Q: The target is a KANL3/Tex30 alpha/beta hydrolase-like domain-containing protein from Gnathostomata.

Target sequence: MNFPHLVSLAACLASHGVLCLRFTCKGLNIAYRTKAFKAVVEYLKLSEDYKLSGVFLAGRSMGSRAAASVIRQLSQGDDDDDDDGFIQGLMCLSYPLHRPKLQSKLRDEDLLLIRCPVLFVSGSADEMCEKQLLEGVVSKMKAPKKIHWIDKANHGMAVKGRATNDVMEEINAQVFSWLRENVQLQNK

Starting minibinder: EDEIEITLTLNPKQMSKKDKKEMIKEVKVYVPLGGIKKALKKLFKKRLSKKSYKLVLMFVDDDDDD

A model of the two together, with the target as the first chain:
Amino acid sequence: MNFPHLVSLAACLASHGVLCLRFTCKGLNIAYRTKAFKAVVEYLKLSEDYKLSGVFLAGRSMGSRAAASVIRQLSQGDDDDDDDGFIQGLMCLSYPLHRPKLQSKLRDEDLLLIRCPVLFVSGSADEMCEKQLLEGVVSKMKAPKKIHWIDKANHGMAVKGRATNDVMEEINAQVFSWLRENVQLQNK
Amino acid sequence: EDEIEITLTLNPKQMSKKDKKEMIKEVKVYVPLGGIKKALKKLFKKRLSKKSYKLVLMFVDDDDDD
Repeated sequence: MNFPHLVSLAACLASHGVLCLRFTCKGLNIAYRTKAFKAVVEYLKLSEDYKLSGVFLAGRSMGSRAAASVIRQLSQGDDDDDDDGFIQGLMCLSYPLHRPKLQSKLRDEDLLLIRCPVLFVSGSADEMCEKQLLEGVVSKMKAPKKIHWIDKANHGMAVKGRATNDVMEEINAQVFSWLRENVQLQNK
Repeated sequence: EDEIEITLTLNPKQMSKKDKKEMIKEVKVYVPLGGIKKALKKLFKKRLSKKSYKLVLMFVDDDDDD
């Protein structure tokens, strides 16, 4: 099922001339999803049928963990020199840093090894991402990084008393602003 | 089943001359894991020109697999 916030983001990116390719995986485990995402990246990296001047990975929840893992694997793989210009950034939406109520077990290993710029857009009331814990992890990251907190938003990026469209516009604005600041998006 | 939905979202002005339209367009395909590369090749060949593109890959997750 396509999360409406991601549909809105994809349309916003496309309206500014940025192609968006979404992958919805109904597989049961992270290994299957990571394999799928890696296959996509490998195809794009090896293909010479078209020219990509900038590629960014994005993901929501489990997808953001998978995206981070793919980036970490590519930066530490056999072709370290080839990785410099291909993946230019990572956007994590509702990164699931820990399980609810299991704040002592953080899923941060890949984040600590990533070198490309990283944007986090997360809800300050997200039970899977305690604000101070993410800020602590981010402070240890080597990558250029930014966190945007959506005030009172839960894991599904919903805020009681705010329209879904209003939250989607906030996300879109932060993503696009970050893309302009960290990867010079050219006007046509 | 273990099918993957692939959705390409594009601005017609960024596509080949033949596909220029006035609206943001979504193109969807459904493939198993082993069919991803073939699907991407067909999807891009039909819709992209030889000009340079910037691309965001969105890895959407319908479930949180904790």

A: All structures and binding effects here are predictions, not measurements, and may be mistaken.

Q: With the starting design as the reference, what do K37W, V56W, L57Y and D66E do?

A: Computed binding stays about level, so the reference stands. Binder positions 56 and 57 trade environments: Trp56 takes over the target's Leu21, Leu44 and Val55, while Tyr57 turns toward its Leu13 and Met91. The strand seems to slip by one residue, keeping both surfaces covered.

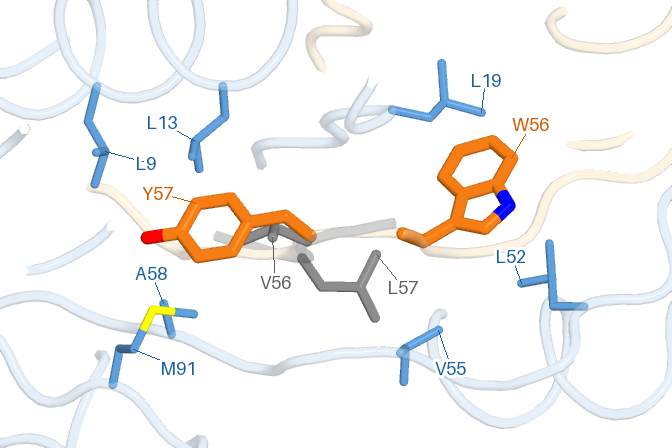
L57Y and V56W near target Leu13, Val55 and Met91, with old side chains gray, new ones orange and target residues blue. Throughout, dashed lines are the polar contacts of just the one model drawn; the description keeps to bonds found in a majority of the models.

Q: What about E26M, Y53H and L57K?

A: Computed binding goes down. The binder shifts, and Lys57 leaves the pocket formed by target Phe23, Val40 and Leu44, plausibly because burying a charge there is costly. The variant also loses the salt bridge from binder Glu26 to target Arg22 and the backbone bonds at binder position 53.

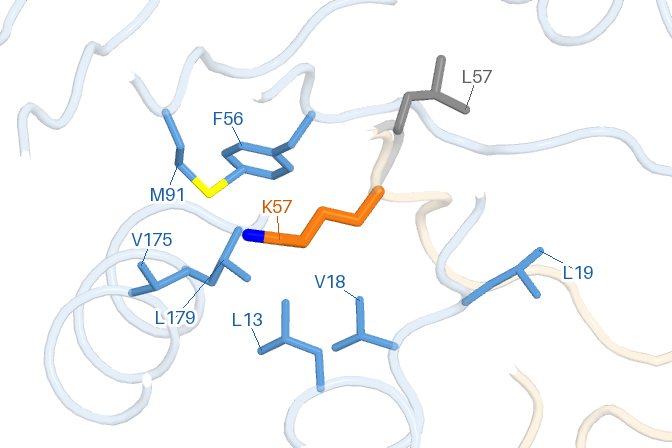
L57K with target Val18, Phe56 and Leu179.

Q: And K54T, V60I, D62G and D66Q?

A: There is little change in computed binding. Binder Thr54 and Ile60 preserve their backbone bonds to target Leu19 and Phe23. Gly62 lets go of target Met1 and Gln66 only grazes target Arg99, suggesting that those tail contacts matter little.

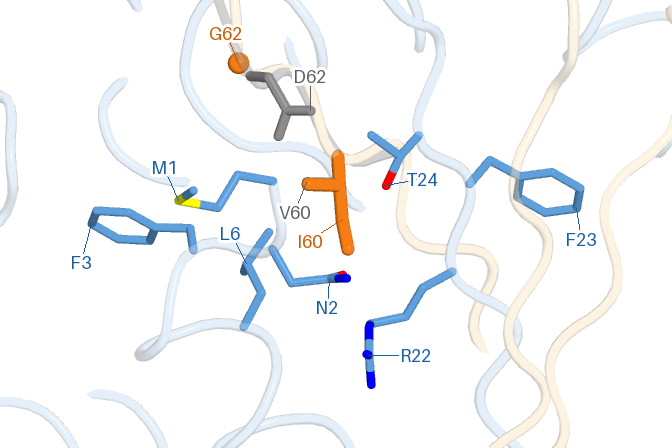
V60I and D62G near target Met1, Leu6 and Phe23.

Q: How does the variant with K54V, L57F and D66A fare?

A: Its computed binding roughly matches the reference, so it is not kept. Binder Phe57 stays in the pocket, reaching target Phe37 and Val41 but giving up Phe23 and Leu44. Val54 cannot make the old side-chain hydrogen bond to target Ser53, and Ala66 has no lasting contact.

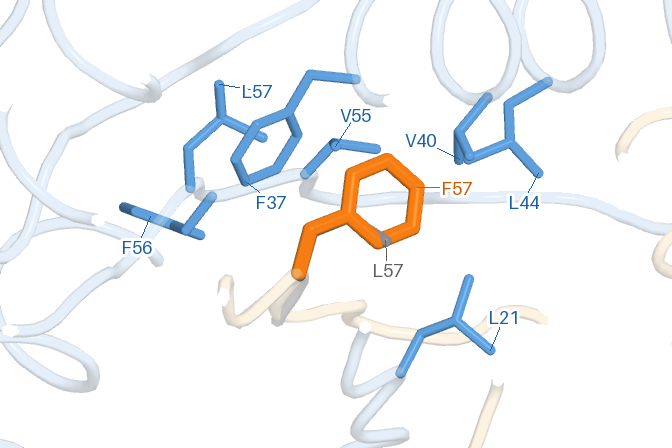
L57F among target Leu21, Phe37 and Val40.

Q: What follows from L10A, L40V and L43K?

A: Computed binding drops sharply. In the binder's helix, the shorter Val40 no longer reaches target Phe23, and Lys43 loses a faint contact with target Leu21. These changes look small for such a loss; removing three leucines may also weaken the binder's own core.

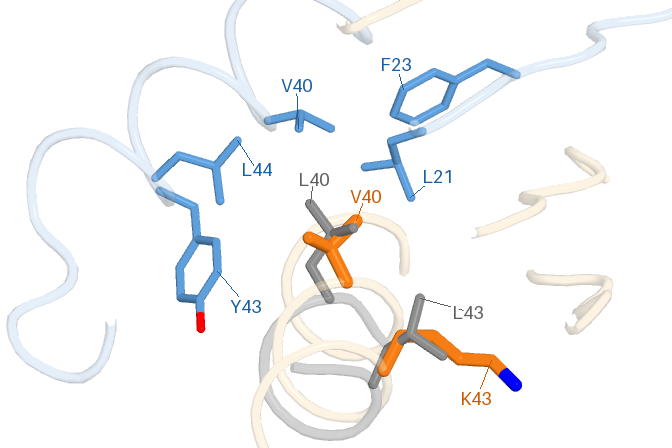
L40V and L43K beside target Leu21, Phe23 and Tyr43.

Q: What happens with E3R, L8Q, L55I and D61Q?

A: This variant sends computed binding far down. Binder Ile55 loses target Cys20 and Leu44, along with backbone bonds to target Gly54 and Phe56. Gln61 gives up the salt bridge to target Arg33, and Gln8 sets a polar group against target leucines. Any of these could contribute.

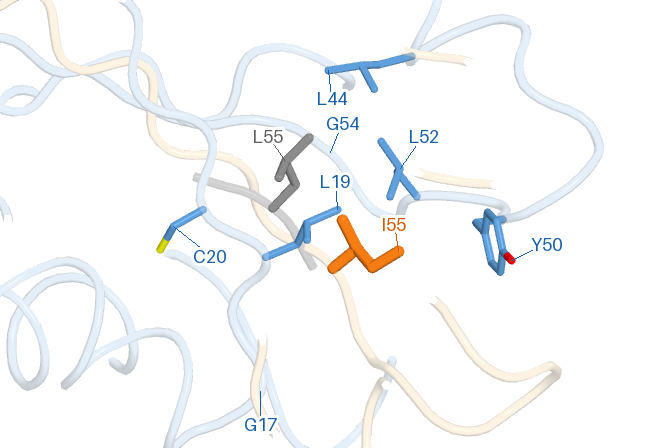
L55I with target Leu19, Leu44 and Leu52.

Q: How about K51N, V60N and D62F?

A: Computed binding holds steady. Binder Asn60 keeps the backbone bond to target Phe23 and trades contact with Arg22 for hydrogen bonds to the target's Asn2, Phe3 and Thr24, so this site appears to accept polarity. Phe62 meets target Met1, as the aspartate does.

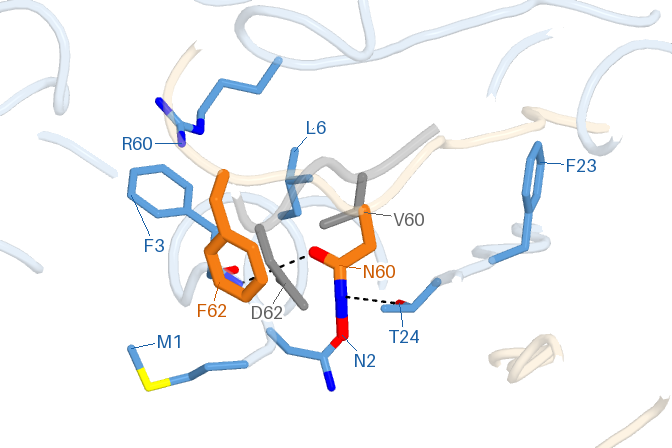
V60N and D62F near target Met1, Asn2 and Thr24.

Q: And I6D, K37R, S52W and L57I?

A: Computed binding falls steeply. The binder cannot be placed reliably, so its new contacts are unknown. In the reference, Ile6 and Leu57 both lie against target Leu21 and Phe23, where a charge or different branching might fit poorly.

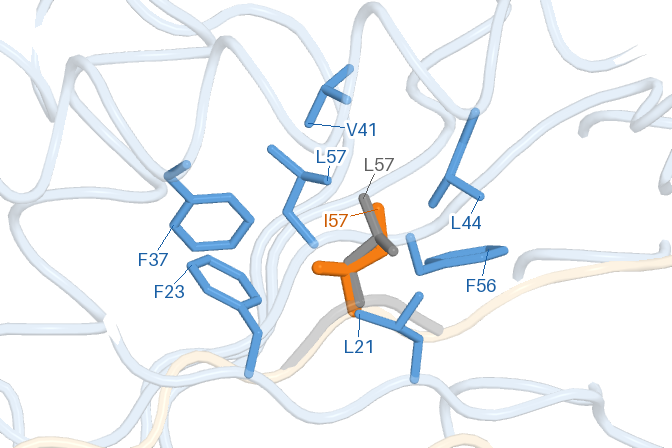
L57I with target Leu21, Phe23 and Phe37.

Q: What do I6D, L57F, V60D and D66H give?

A: They bring computed binding down. Binder Phe57 fills its pocket and Asp60 gains a salt bridge to target Arg22, but Asp6 leaves target Leu21 and Phe23. The binder moves, and its first strand loses backbone bonds to target Arg22 and Thr24. The charge at position 6 is a likely cause, though it is not isolated.

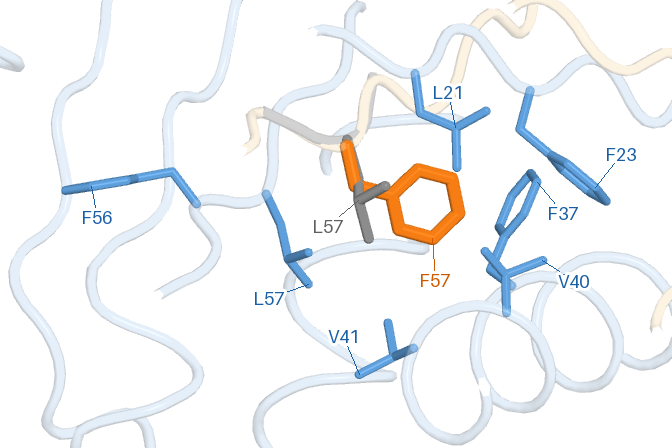
L57F surrounded by target Phe23, Phe37 and Val41.

Q: What about L10V, E26D, L40F and F59T?

A: Computed binding declines. Binder Thr59 retains its backbone bond to target Ala58 but cannot reach the target's Leu57 and Ala67 as phenylalanine does, perhaps leaving a gap. Phe40 exchanges target Phe23 for Leu44, while Asp26 preserves the salt bridge.

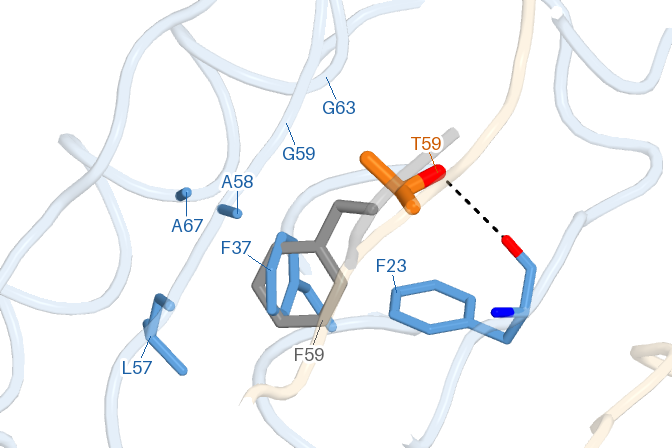
F59T among target Phe37, Leu57 and Ala67.

Q: How do Q14M, K54N and L57F fare?

A: Computed binding goes up, and this variant becomes the reference. Where binder Gln14 meets only target Gly17, Met14 also covers Ala14, Val18 and Leu19. Asn54 adds a hydrogen bond to the backbone of target Gly54, and Phe57 gains target Phe37 and Val41. Fuller hydrophobic contact probably helps, but L57F also appears in variants with no gain, so the credit goes to the combination.

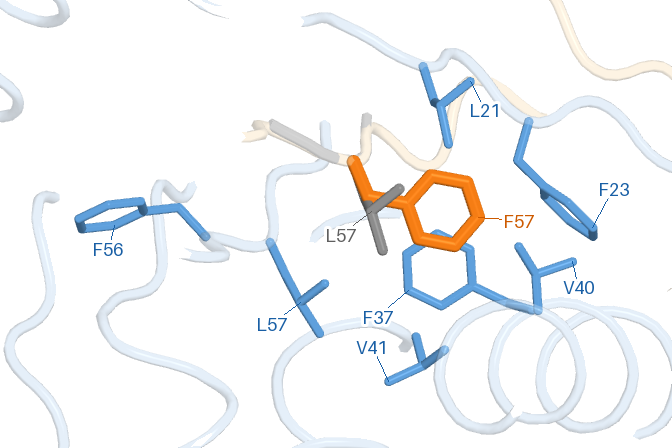
L57F with target Phe23, Phe37, Val40 and Val41.

Q: What happens with I4V, I6L, N11S and Y53F?

A: Computed binding rises over the new reference, and these mutations are carried forward too. The contacts do not explain the gain. Binder Val4 and Leu6 stay on target Phe23, Ser11 keeps the bond to target Ala14, and Phe53 rests against target Leu19 just as tyrosine does.

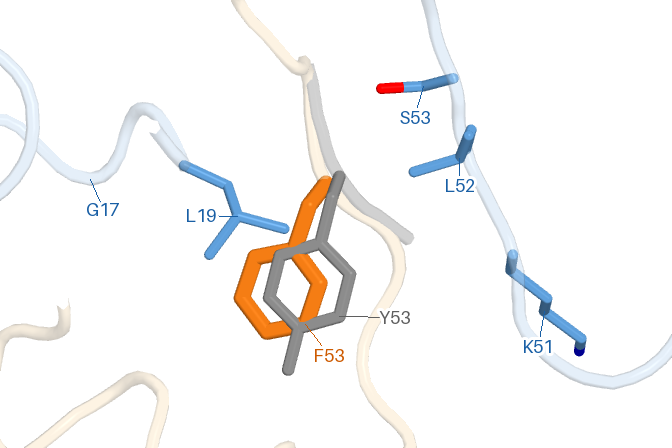
Y53F beside target Leu19, Lys51 and Ser53.

Q: And E3D, E5G, L40T and F44H?

A: Computed binding goes down a long way. None of the mutated residues holds a stable contact. The binder's positions 40 and 44 lose target Tyr43, Leu44 and Tyr50, and Gly5 loses the backbone bond to target Thr24. More polar side chains probably suit that helix face poorly, and glycine may loosen the strand.

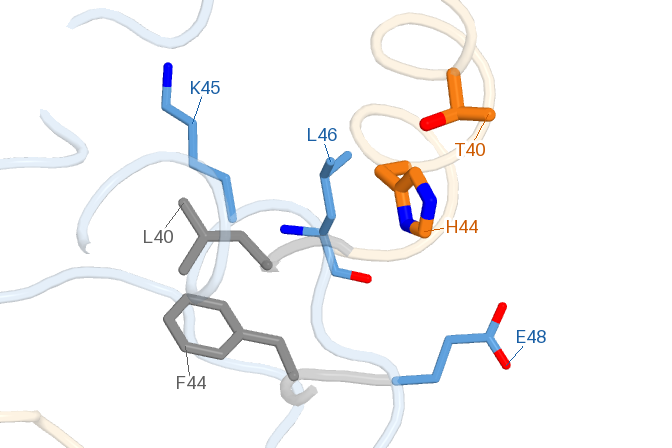
F44H and L40T, with the old binder overlaid on the new pose, near target Lys45, Leu46 and Glu48.

Q: What comes of L6V, K20R, F53Y and V56I?

A: The result is lower computed binding, with no clear cause in the contacts. Binder Ile56 adds target Val18, Val6 adds target Leu21, and Tyr53 keeps the same partners. Elsewhere, binder Lys28 approaches the similarly charged target Arg22, and Asn54 loses a backbone bond to target Ser53.

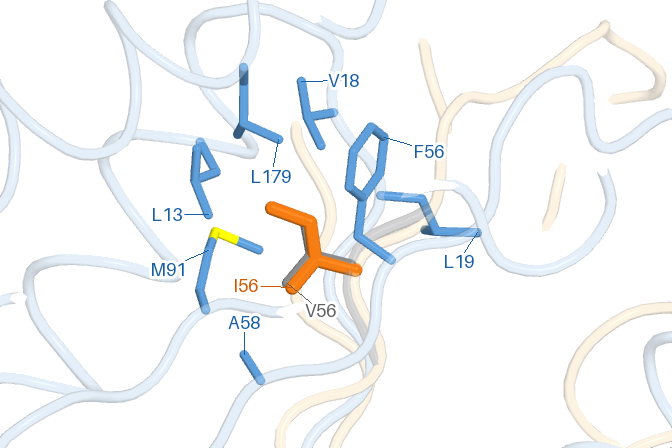
V56I among target Leu13, Val18 and Met91.

Q: How about D2N, T7V and K37R?

A: Computed binding is essentially unmoved, and the reference stays. Binder Val7 keeps the backbone pairing with target Arg22, which needs no threonine hydroxyl. Arg37 lies against target Tyr43 like the lysine, and Asn2 gains a hydrogen bond to target Tyr32 without evident benefit.

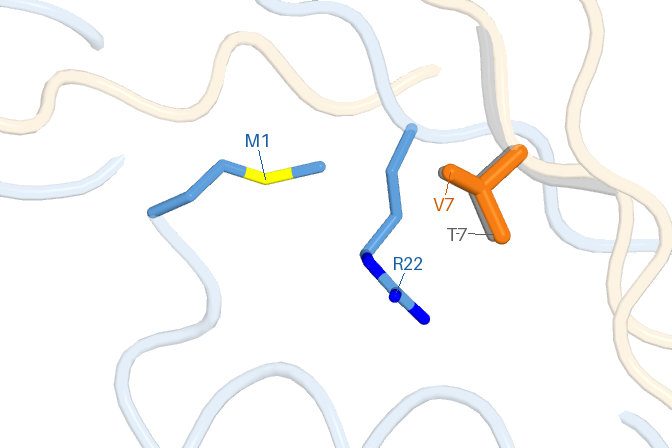
T7V near target Met1 and Arg22.

Q: What do T9K, L10Y and F44Y do?

A: They drive computed binding down sharply. Binder Lys9 keeps its backbone bond but brings a positive charge near target Arg22, which probably repels it. Tyr44 trades target Leu44 for Asp49, perhaps because its hydroxyl suits the nonpolar site poorly. Tyr10 gains firmer contact with target Leu19.

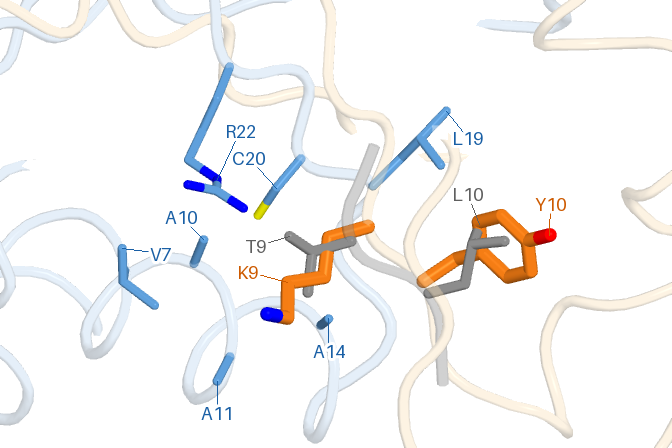
T9K and L10Y with target Ala10, Leu19 and Arg22.

Q: And D2N, E3M and L33F?

A: Computed binding comes out about the same. Binder Asn2 moves from target Tyr32 to Leu28, Met3 remains peripheral, and Phe33 keeps target Ala36 while losing Tyr32. This edge of the interface seems tolerant.

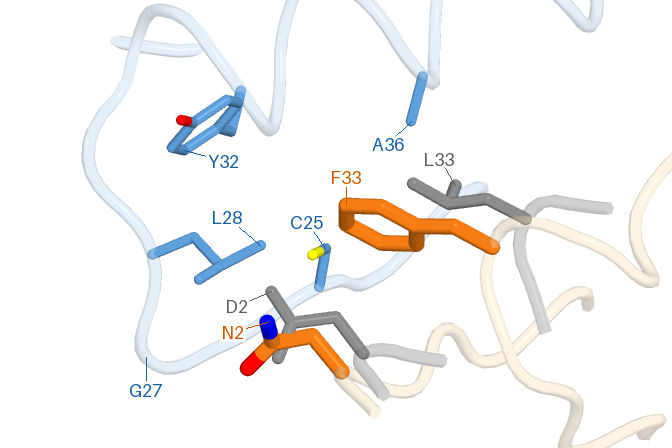
L33F and D2N near target Leu28, Tyr32 and Ala36.

Q: What about S11Y, S52L, F57V and D61Y?

A: There is a large fall in computed binding. The binder repositions, and Val57 abandons the phenylalanine's pocket for target Leu13, Met91 and Leu179, the usual partners of binder Val56. Tyr61 loses the salt bridge to target Arg33. Valine may be too small to hold the strand in register, though the other mutations could share the blame.

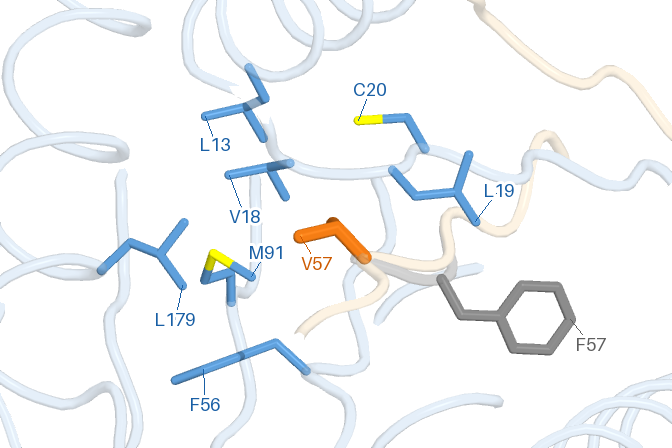
F57V with target Leu13, Met91 and Leu179.

Q: Which design is best overall?

A: The one carrying I4V, I6L, N11S, Q14M, Y53F, K54N and L57F. Its computed binding is far above that of the start, and its interface is predicted with confidence.

Final sequence: EDEVELTLTLSPKMMSKKDKKEMIKEVKVYVPLGGIKKALKKLFKKRLSKKSFNLVFMFVDDDDDD

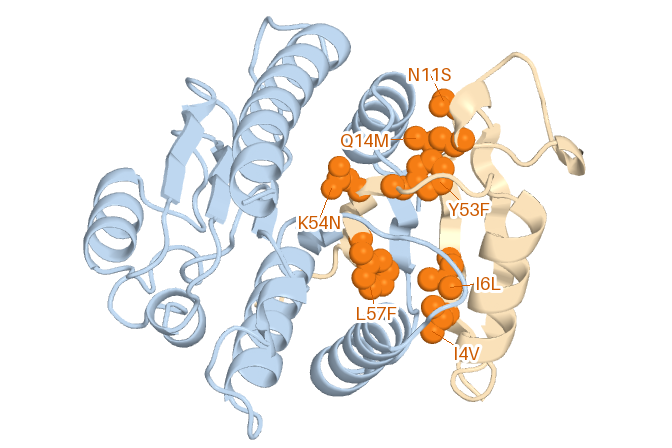
The whole final complex, with the target pale blue, the binder pale orange and side chains that differ from the start as orange spheres.

Q: What does this target want from a binder?

A: The predictions favor a largely hydrophobic strand, binder residues 53 to 59, whose backbone pairs with target strands on both sides. Leu55 and Phe57 face the surface around target Leu44, Phe59 joins Phe57 against target Phe23 and Phe37, and Val56 and Met58 point the other way, toward target Leu13 and Leu9.

Around that strand, they favor nonpolar binder residues at 4, 6, 8 and 14, Leu40 and Phe44 on the helix, a hydrogen-bonding Asn54, and acids at 26 and 61 facing target Arg22 and Arg33. The binder's ends and position 37 appear more forgiving.

Since the mutations come in groups, the cautions are inferences. The predictions argue against charge at binder positions 6 and 57, a positive residue near target Arg22, smaller or more polar side chains on the helix's contact face, and beta-branched replacements at 55, 57 and 59.